# Designing a nanobody against an S4 domain protein

The target is an RNA-binding S4 domain-containing protein from Alphaproteobacteria, possibly one domain of it: MRIDRFLFFIRLVKSRTLAQGIVAEGRIRIDGRRAAKPSEEVREGSVIALPLRGEVRVIRVLTLPKRRGPPAEARAHYDEIPANVSQENGGD

The starting binder is a 120-residue nanobody: QVQLQESGGGLVQPGGSLRLSCTASESNVNYVILGWYRQISGKERELVARIIIVGNKIDYSDSVKGRFTITRDNTKNTVYLQMNSLKRGDTAVYYCNALYNRNNEAHDIWGQGTQVTVSS

Backbone model:
């Protein structure tokens, strides 16, 4: 499934155009690889890292959505991996 | 920048064992995932094993489950891949991988890779 469609279907972004823009900025990772184009493949078990609202989001794909459904349906397709652990020295 | 140093690759006969090591250059980094991927010649890079740091959850690909074991030595900033019952189909370049969060930005880094060859 395309990354741009996936992000739209699971309601992490409001439109496919916005998803395509985020991918084009080069800040999305899929299974350790930078997503170079909006058509990059997402599979069940993929780990996706992306910036949203000033924070890093890391998600694991559980199942692939067939539509942009209601929020509860969208949320069932992925798990959140905690990525924002507090640290006193976040980088020197 | 965090850097990853791999070791332990080589030539081994079918049924043999190898242990890969990967040491990260920085210890005070907010690591999210540490793991191993491999690239079999002519194929795309694929997951072998990864550790999700919070909760210490481990994912294995189905092709290695029961034969390979990933472990982490937090005190030495090192992750290991113990590979037992090796098969010719395990021949690949093995890459250490880390995903970490620094300054609200995801960083994804790779080692240079180490060759594992399973051949009689």
């Amino acid at each position: 499934m395309r990354i741009d469609r996936f992000l739209f279907f699971i309601r992490l972004v409001k439109s496919r155009t916005l998803a395509q823009g985020i991918v084009a900025e080069g800040r999305i990772r899929i299974d350790g690889r930078r997503a170079a184009k909006p058509s990059e493949e997402v599979r069940e078990g993929s780990v996706i890292a992306l910036p949203l609202r000033g924070e890093v989001r890391v998600i694991r794909v559980l199942t692939l959505p067939k539509r942009r459904g209601p929020p509860a349906e969208a949320r069932a397709h992925y798990d959140e991996i905690p990525a924002n652990v507090s640290q006193e020295n976040g980088g020197d | 920048q965090v850097q990853l140093q791999e070791s332990g690759g080589g030539l081994v006969q079918p049924g043999g064992s190898l242990r890969l090591s990967c040491t990260a250059s920085e210890s005070n980094v907010n690591y999210v995932i540490l793991g191993w991927y491999r690239q079999i010649s002519g194929k795309e890079r694929e997951l072998v094993a990864r550790i999700i740091i919070v909760g210490n959850k481990i994912d294995y690909s189905d092709s290695v489950k029961g034969r390979f074991t990933i472990t982490r030595d937090n005190t030495k900033n090192t992750v290991y891949l113990q590979m037992n019952s090796l098969k010719r189909g395990d021949t690949a370049v093995y890459y250490c991988n880390a995903l970490y969060n620094r300054n609200n930005e995801a960083h994804d880094i790779w080692g240079q890779g180490t060759q594992v060859t399973v051949s009689s």

The site combines strands and loops. The target's strands supply hydrophobic side chains, including V47, A49, V56, V58 and I81, beside the charged R60. Its loops supply R27, R29, D31, G32 and R33. The nanobody meets this surface with all three CDR loops and some framework, and is numbered sequentially rather than by an antibody scheme.

All structures and binding effects here are computed, and none has been tested by experiment. Each step changes the template, meaning the best design so far, and is compared with it.

## Step 1: D108S

The swap D108S in CDR3 is expected to help. Serine lies against the target's R29 and G32 and hydrogen-bonds to the G32 backbone, just as aspartate does. Elsewhere, the binder's K57 comes to rest on the target's R60. These nearly unchanged contacts do not explain the gain. S108 enters the template.

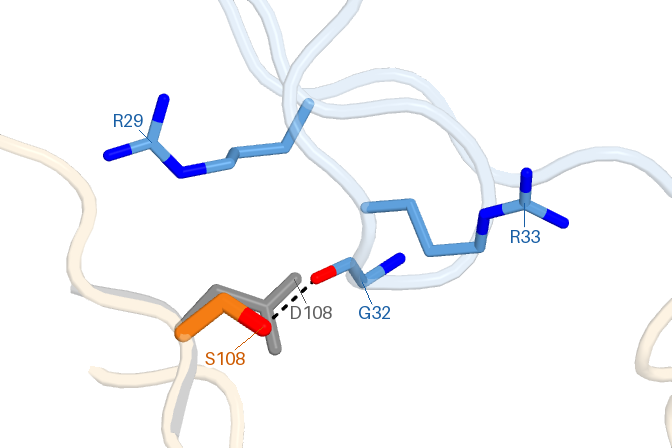
D108S near the target's R29, G32 and R33, with the old side chain in gray, the new one in orange and target residues in blue. Dashes in these pictures mark polar contacts in a single prediction; the text counts only contacts that most of the models share.

## Step 2: N101I

N101I, also in CDR3, scores far below the template. Asparagine rests on the target's V56 and hydrogen-bonds to N84 and the backbone of A83. Isoleucine touches V56 and A83, but its hydrocarbon side chain cannot form hydrogen bonds, which may account for the drop. The binder's A106 also loses contact with V56. N101 stays.

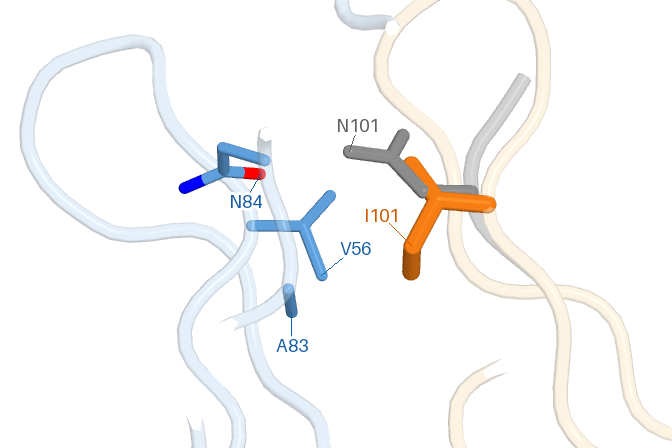
N101I with the target's V56, A83 and N84.

## Step 3: A106P

The CDR3 swap A106P is predicted to strengthen binding. Alanine reaches only the target's V56, whereas proline also sits against A49, L50 and P51. Its compact ring probably fits this nonpolar patch more fully, and may also steady the loop by restricting the backbone. Although the binder's K57 loses its contact with the target's R60, P106 is carried forward.

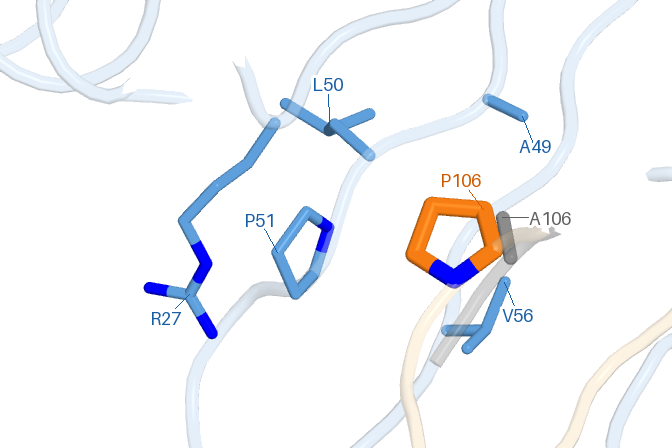
A106P among the target's R27, A49, L50, P51 and V56.

## Step 4: L99I

With L99I in CDR3, the design is inferior by the score. Leucine lies against the target's A49 and V58, while isoleucine only grazes G32, V47 and A49. The two are isomers, but isoleucine branches nearer the backbone and seems to fit less well in this pose. The binder's R45 also approaches the like charge of the target's R33. The template keeps L99.

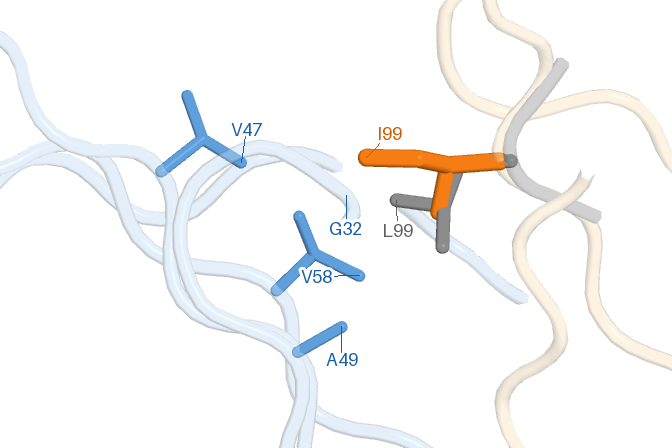
L99I beside the target's G32, V47, A49 and V58.

## Step 5: E105I

E105I in CDR3 scores about level with the template. Glutamate forms a salt bridge with the target's R27, and isoleucine trades it for a faint contact with V56. The bridge apparently adds little, as is common when water competes for both charges. E105 is retained.

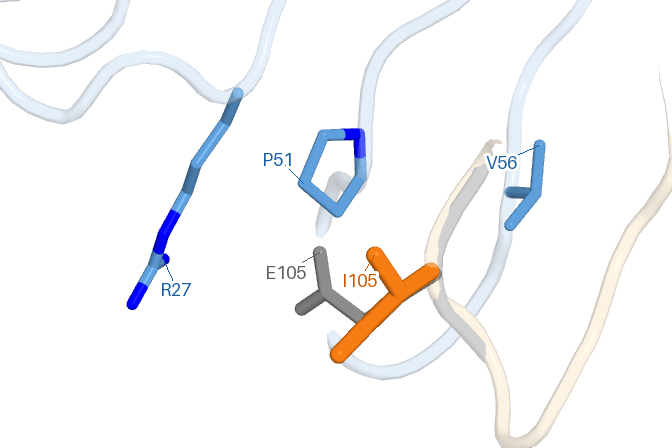
E105I with the target's R27, P51 and V56.

## Step 6: N104Y

Next in CDR3, N104Y leaves predicted binding essentially unchanged. Asparagine touches the target's G54 and hydrogen-bonds to its backbone, and tyrosine keeps only the touch. A new hydrogen bond from the binder's N30 to the backbone of the target's V85 may offset the loss. The swap is not adopted.

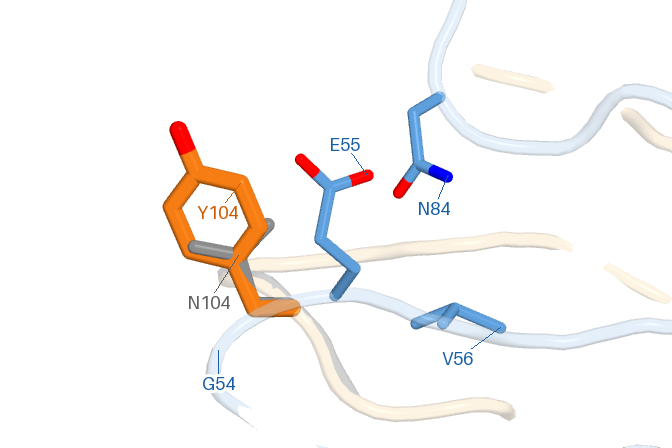
N104Y near the target's G54, E55, V56 and N84.

## Step 7: N101D

The N101D variant is about as likely to bind as the template, by the model. Its pose, however, is different. In place of asparagine's contacts with the target's V56, A83 and N84, aspartate lies against P70, P71 and A72 and hydrogen-bonds to the backbone of A72 and E73. The tie therefore says little about whether a negative charge suits the original spot. The template is unchanged.

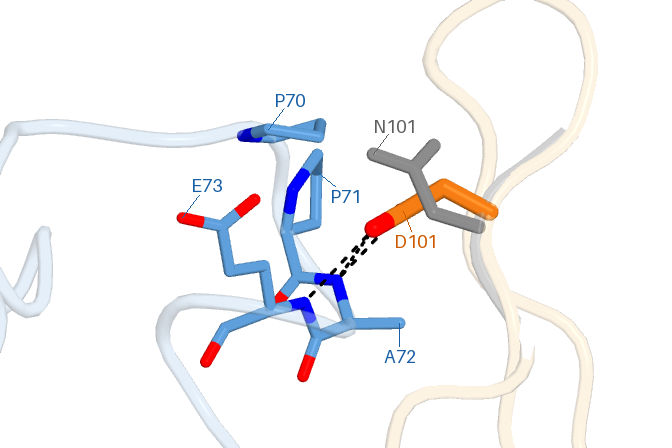
N101D with the target's P70, P71, A72 and E73, the old binder laid onto the new pose.

## Step 8: I33L and R50K

Together, I33L in CDR1 and R50K in CDR2 score about the same as the template. Leucine keeps isoleucine's contact with the target's V47 and adds D31. Lysine preserves arginine's salt bridge with D31 and hydrogen bond to the G45 backbone, but leaves V47.

The pose shifts, bringing the binder's Y37 and L47 to D31 while drawing L99 off the target's V58 and S108 off R29. Gains and losses may cancel, and neither swap is kept.

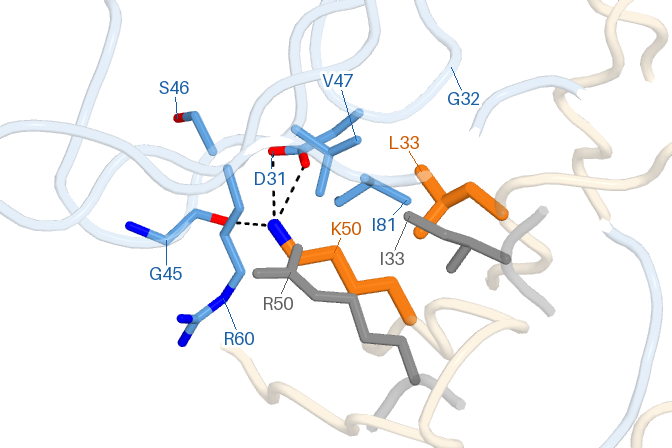
I33L and R50K near the target's D31, G32, G45, V47 and R60.

## Step 9: P106W

P106W is predicted to weaken binding greatly. Proline nestles against the target's A49, L50, P51 and V56, but with tryptophan the model cannot place the binder reliably. The large indole may simply be too bulky for this patch. P106 remains.

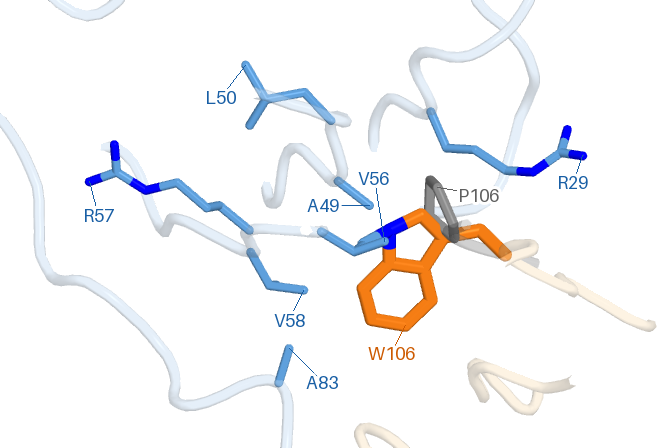
P106W with the target's R29, A49, L50, V56 and V58.

## Step 10: P106L

P106L is expected to hurt. Leucine keeps the target's A49 and V56 and reaches V58, but gives up L50 and P51. Nearby, the binder's N101 loses V56 and E105 loses its salt bridge with R27. Since proline outscores alanine, leucine and tryptophan, its shape and rigidity probably matter more than hydrophobic bulk. Proline stays in the template.

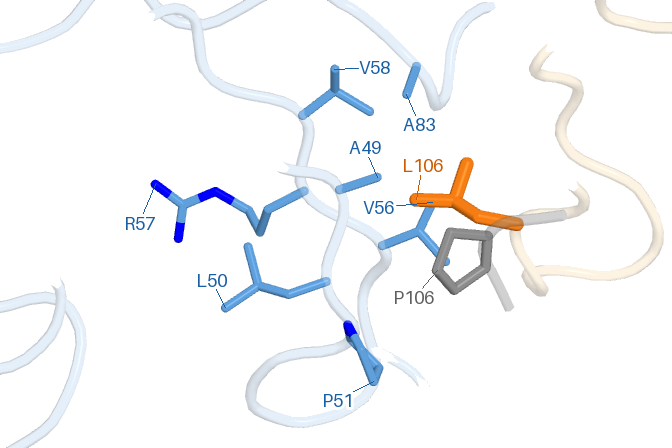
P106L among the target's A49, L50, P51, V56 and V58.

## Step 11: L99I and S108D

The pair L99I and S108D scores above the template. The pose shifts, and position 99 moves from the target's A49 and V58 to R29 and G32. At 108, serine's hydrogen bond to the G32 backbone gives way to a salt bridge between aspartate and R29.

Elsewhere, the binder's Y37 gains a hydrogen bond to the target's D31 backbone, I52 reaches V47, and V54 reaches V58. The binder's N30 and V32 lose their contacts with A83, and V32 also loosens from V58.

L99I alone scored lower in step 4, and aspartate was inferior to serine in step 1, before P106 was present. The value of these residues thus seems to depend on their neighbors and the pose, and neither can take sole credit. Both enter the template.

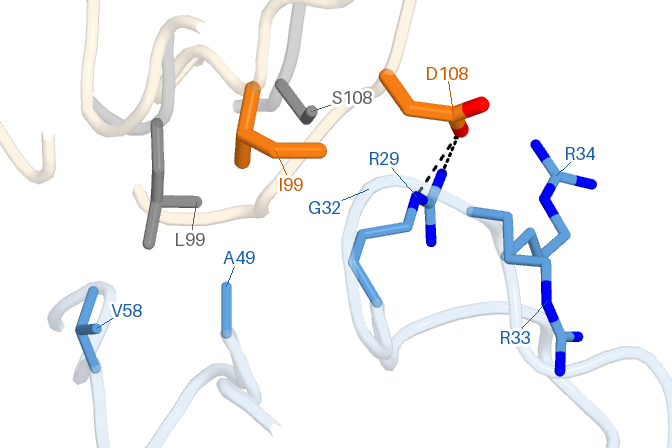
L99I and S108D with the target's R29, G32, R33, A49 and V58.

## Step 12: V54F

V54F in CDR2 makes the design far less likely to bind, by the model. Valine sits against the target's V58, I81 and P82, whereas the phenylalanine variant has no dependable pose. An aromatic ring plausibly overfills a space suited to a small branched side chain. V54 is kept.

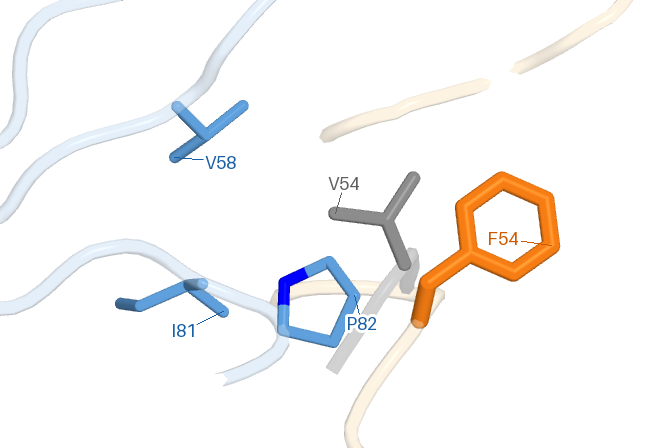
V54F near the target's V58, I81 and P82, the variant laid onto the template's pose.

## Step 13: I33W and G55E

Combining I33W in CDR1 with G55E in CDR2 scores far below the template. Beforehand, I33 only brushes the target's V47 and V58, and G55 brushes I81 and P82. Afterward, the binder's placement is uncertain. Tryptophan's bulk or glutamate's charge beside nonpolar residues could be responsible, but the two cannot be separated. Both are dropped.

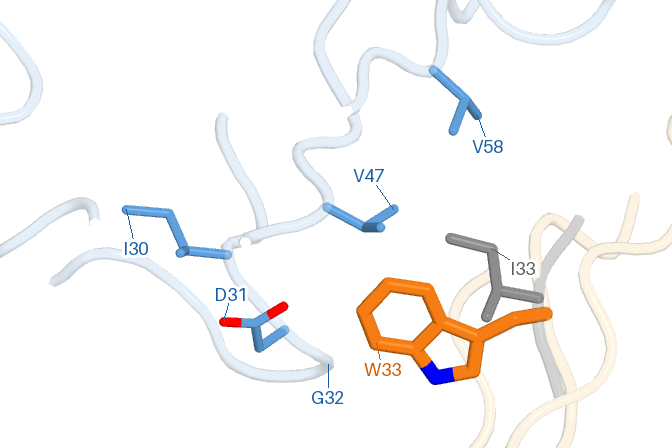
I33W with the target's D31, G32, V47 and V58, the variant laid onto the template's pose.

## Step 14: G55K and D108Y

G55K with D108Y is far inferior by the score. Tyrosine removes the charge that pairs with the target's R29, while lysine adds a long charged side chain where glycine lay close to I81 and P82. No trustworthy complex emerges to show which matters more. The template stands.

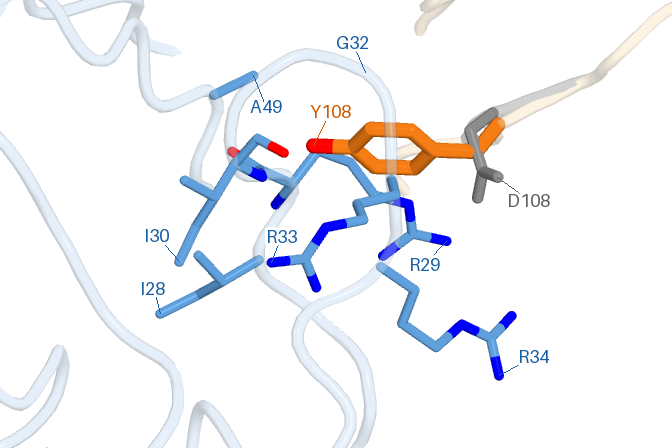
D108Y near the target's R29, G32, R33 and R34, the variant laid onto the template's pose.

## Step 15: N97S and N101I

The CDR3 swaps N97S and N101I are expected to hurt badly. In the template, N97 hydrogen-bonds to the target's G32 backbone and N101 rests on V56. The variant cannot be positioned with confidence. N101I was costly alone in step 2, so N97S need not be the cause. Yet N101 no longer makes its earlier hydrogen bonds in this template, so their loss cannot be the explanation here. Both asparagines stay.

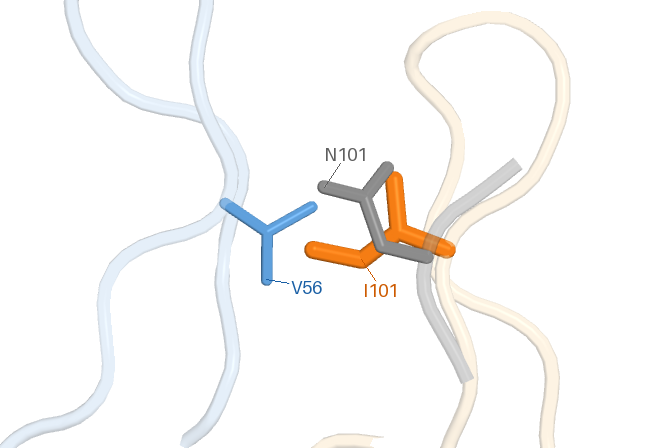
N101I beside the target's V56, the variant laid onto the template's pose.

## Step 16: V32T and V54P

V32T in CDR1 together with V54P in CDR2 is predicted to weaken binding sharply. The binder's V32 makes only slight contact with the target's V58, while V54 lies firmly against V58, I81 and P82. The variant yields no reliable pose. Proline might distort CDR2, though an effect of threonine's hydroxyl cannot be excluded. Neither swap is retained.

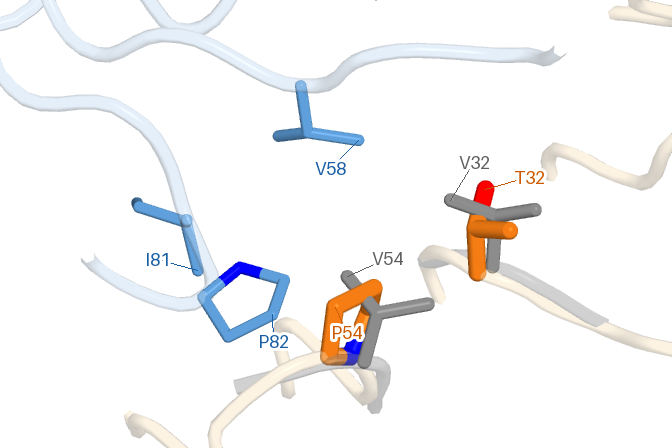
V32T and V54P with the target's V58, I81 and P82, the variant laid onto the template's pose.

## The resulting design

The best design is the template from step 11: QVQLQESGGGLVQPGGSLRLSCTASESNVNYVILGWYRQISGKERELVARIIIVGNKIDYSDSVKGRFTITRDNTKNTVYLQMNSLKRGDTAVYYCNAIYNRNNEPHDIWGQGTQVTVSS

It differs from the start by L99I and A106P, since position 108 has returned to aspartate. It scores far above the starting nanobody, and its interface is predicted with confidence.

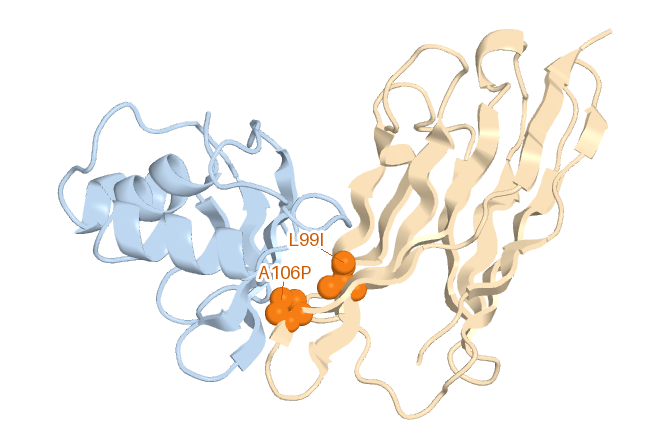
The final complex, with the target in pale blue, the binder in pale orange and side chains that differ from the start as orange spheres.

## What this target wants from a binder

The predictions favor compact nonpolar side chains against the target's strands: proline at binder position 106 for A49, L50, P51 and V56, and valine at 54 for V58, I81 and P82. The binder's I52 extends this contact to V47.

Along the target's loop from R29 to R33, they favor I99 together with D108, which pairs with R29. The binder's Y37, N97 and W110 hydrogen-bond to this loop's backbone. A positive side chain at 50 pairs with the target's D31, and D59 pairs with R60, though the worth of these two bridges is not tested in isolation. Asparagine is the safest choice at 101, while 104 and 105 appear more tolerant.

The predictions disfavor tryptophan or leucine at 106, phenylalanine at 54, isoleucine at 101, and I99 alongside S108. Charged replacements for the binder's G55 also call for caution, although they appear only in paired swaps.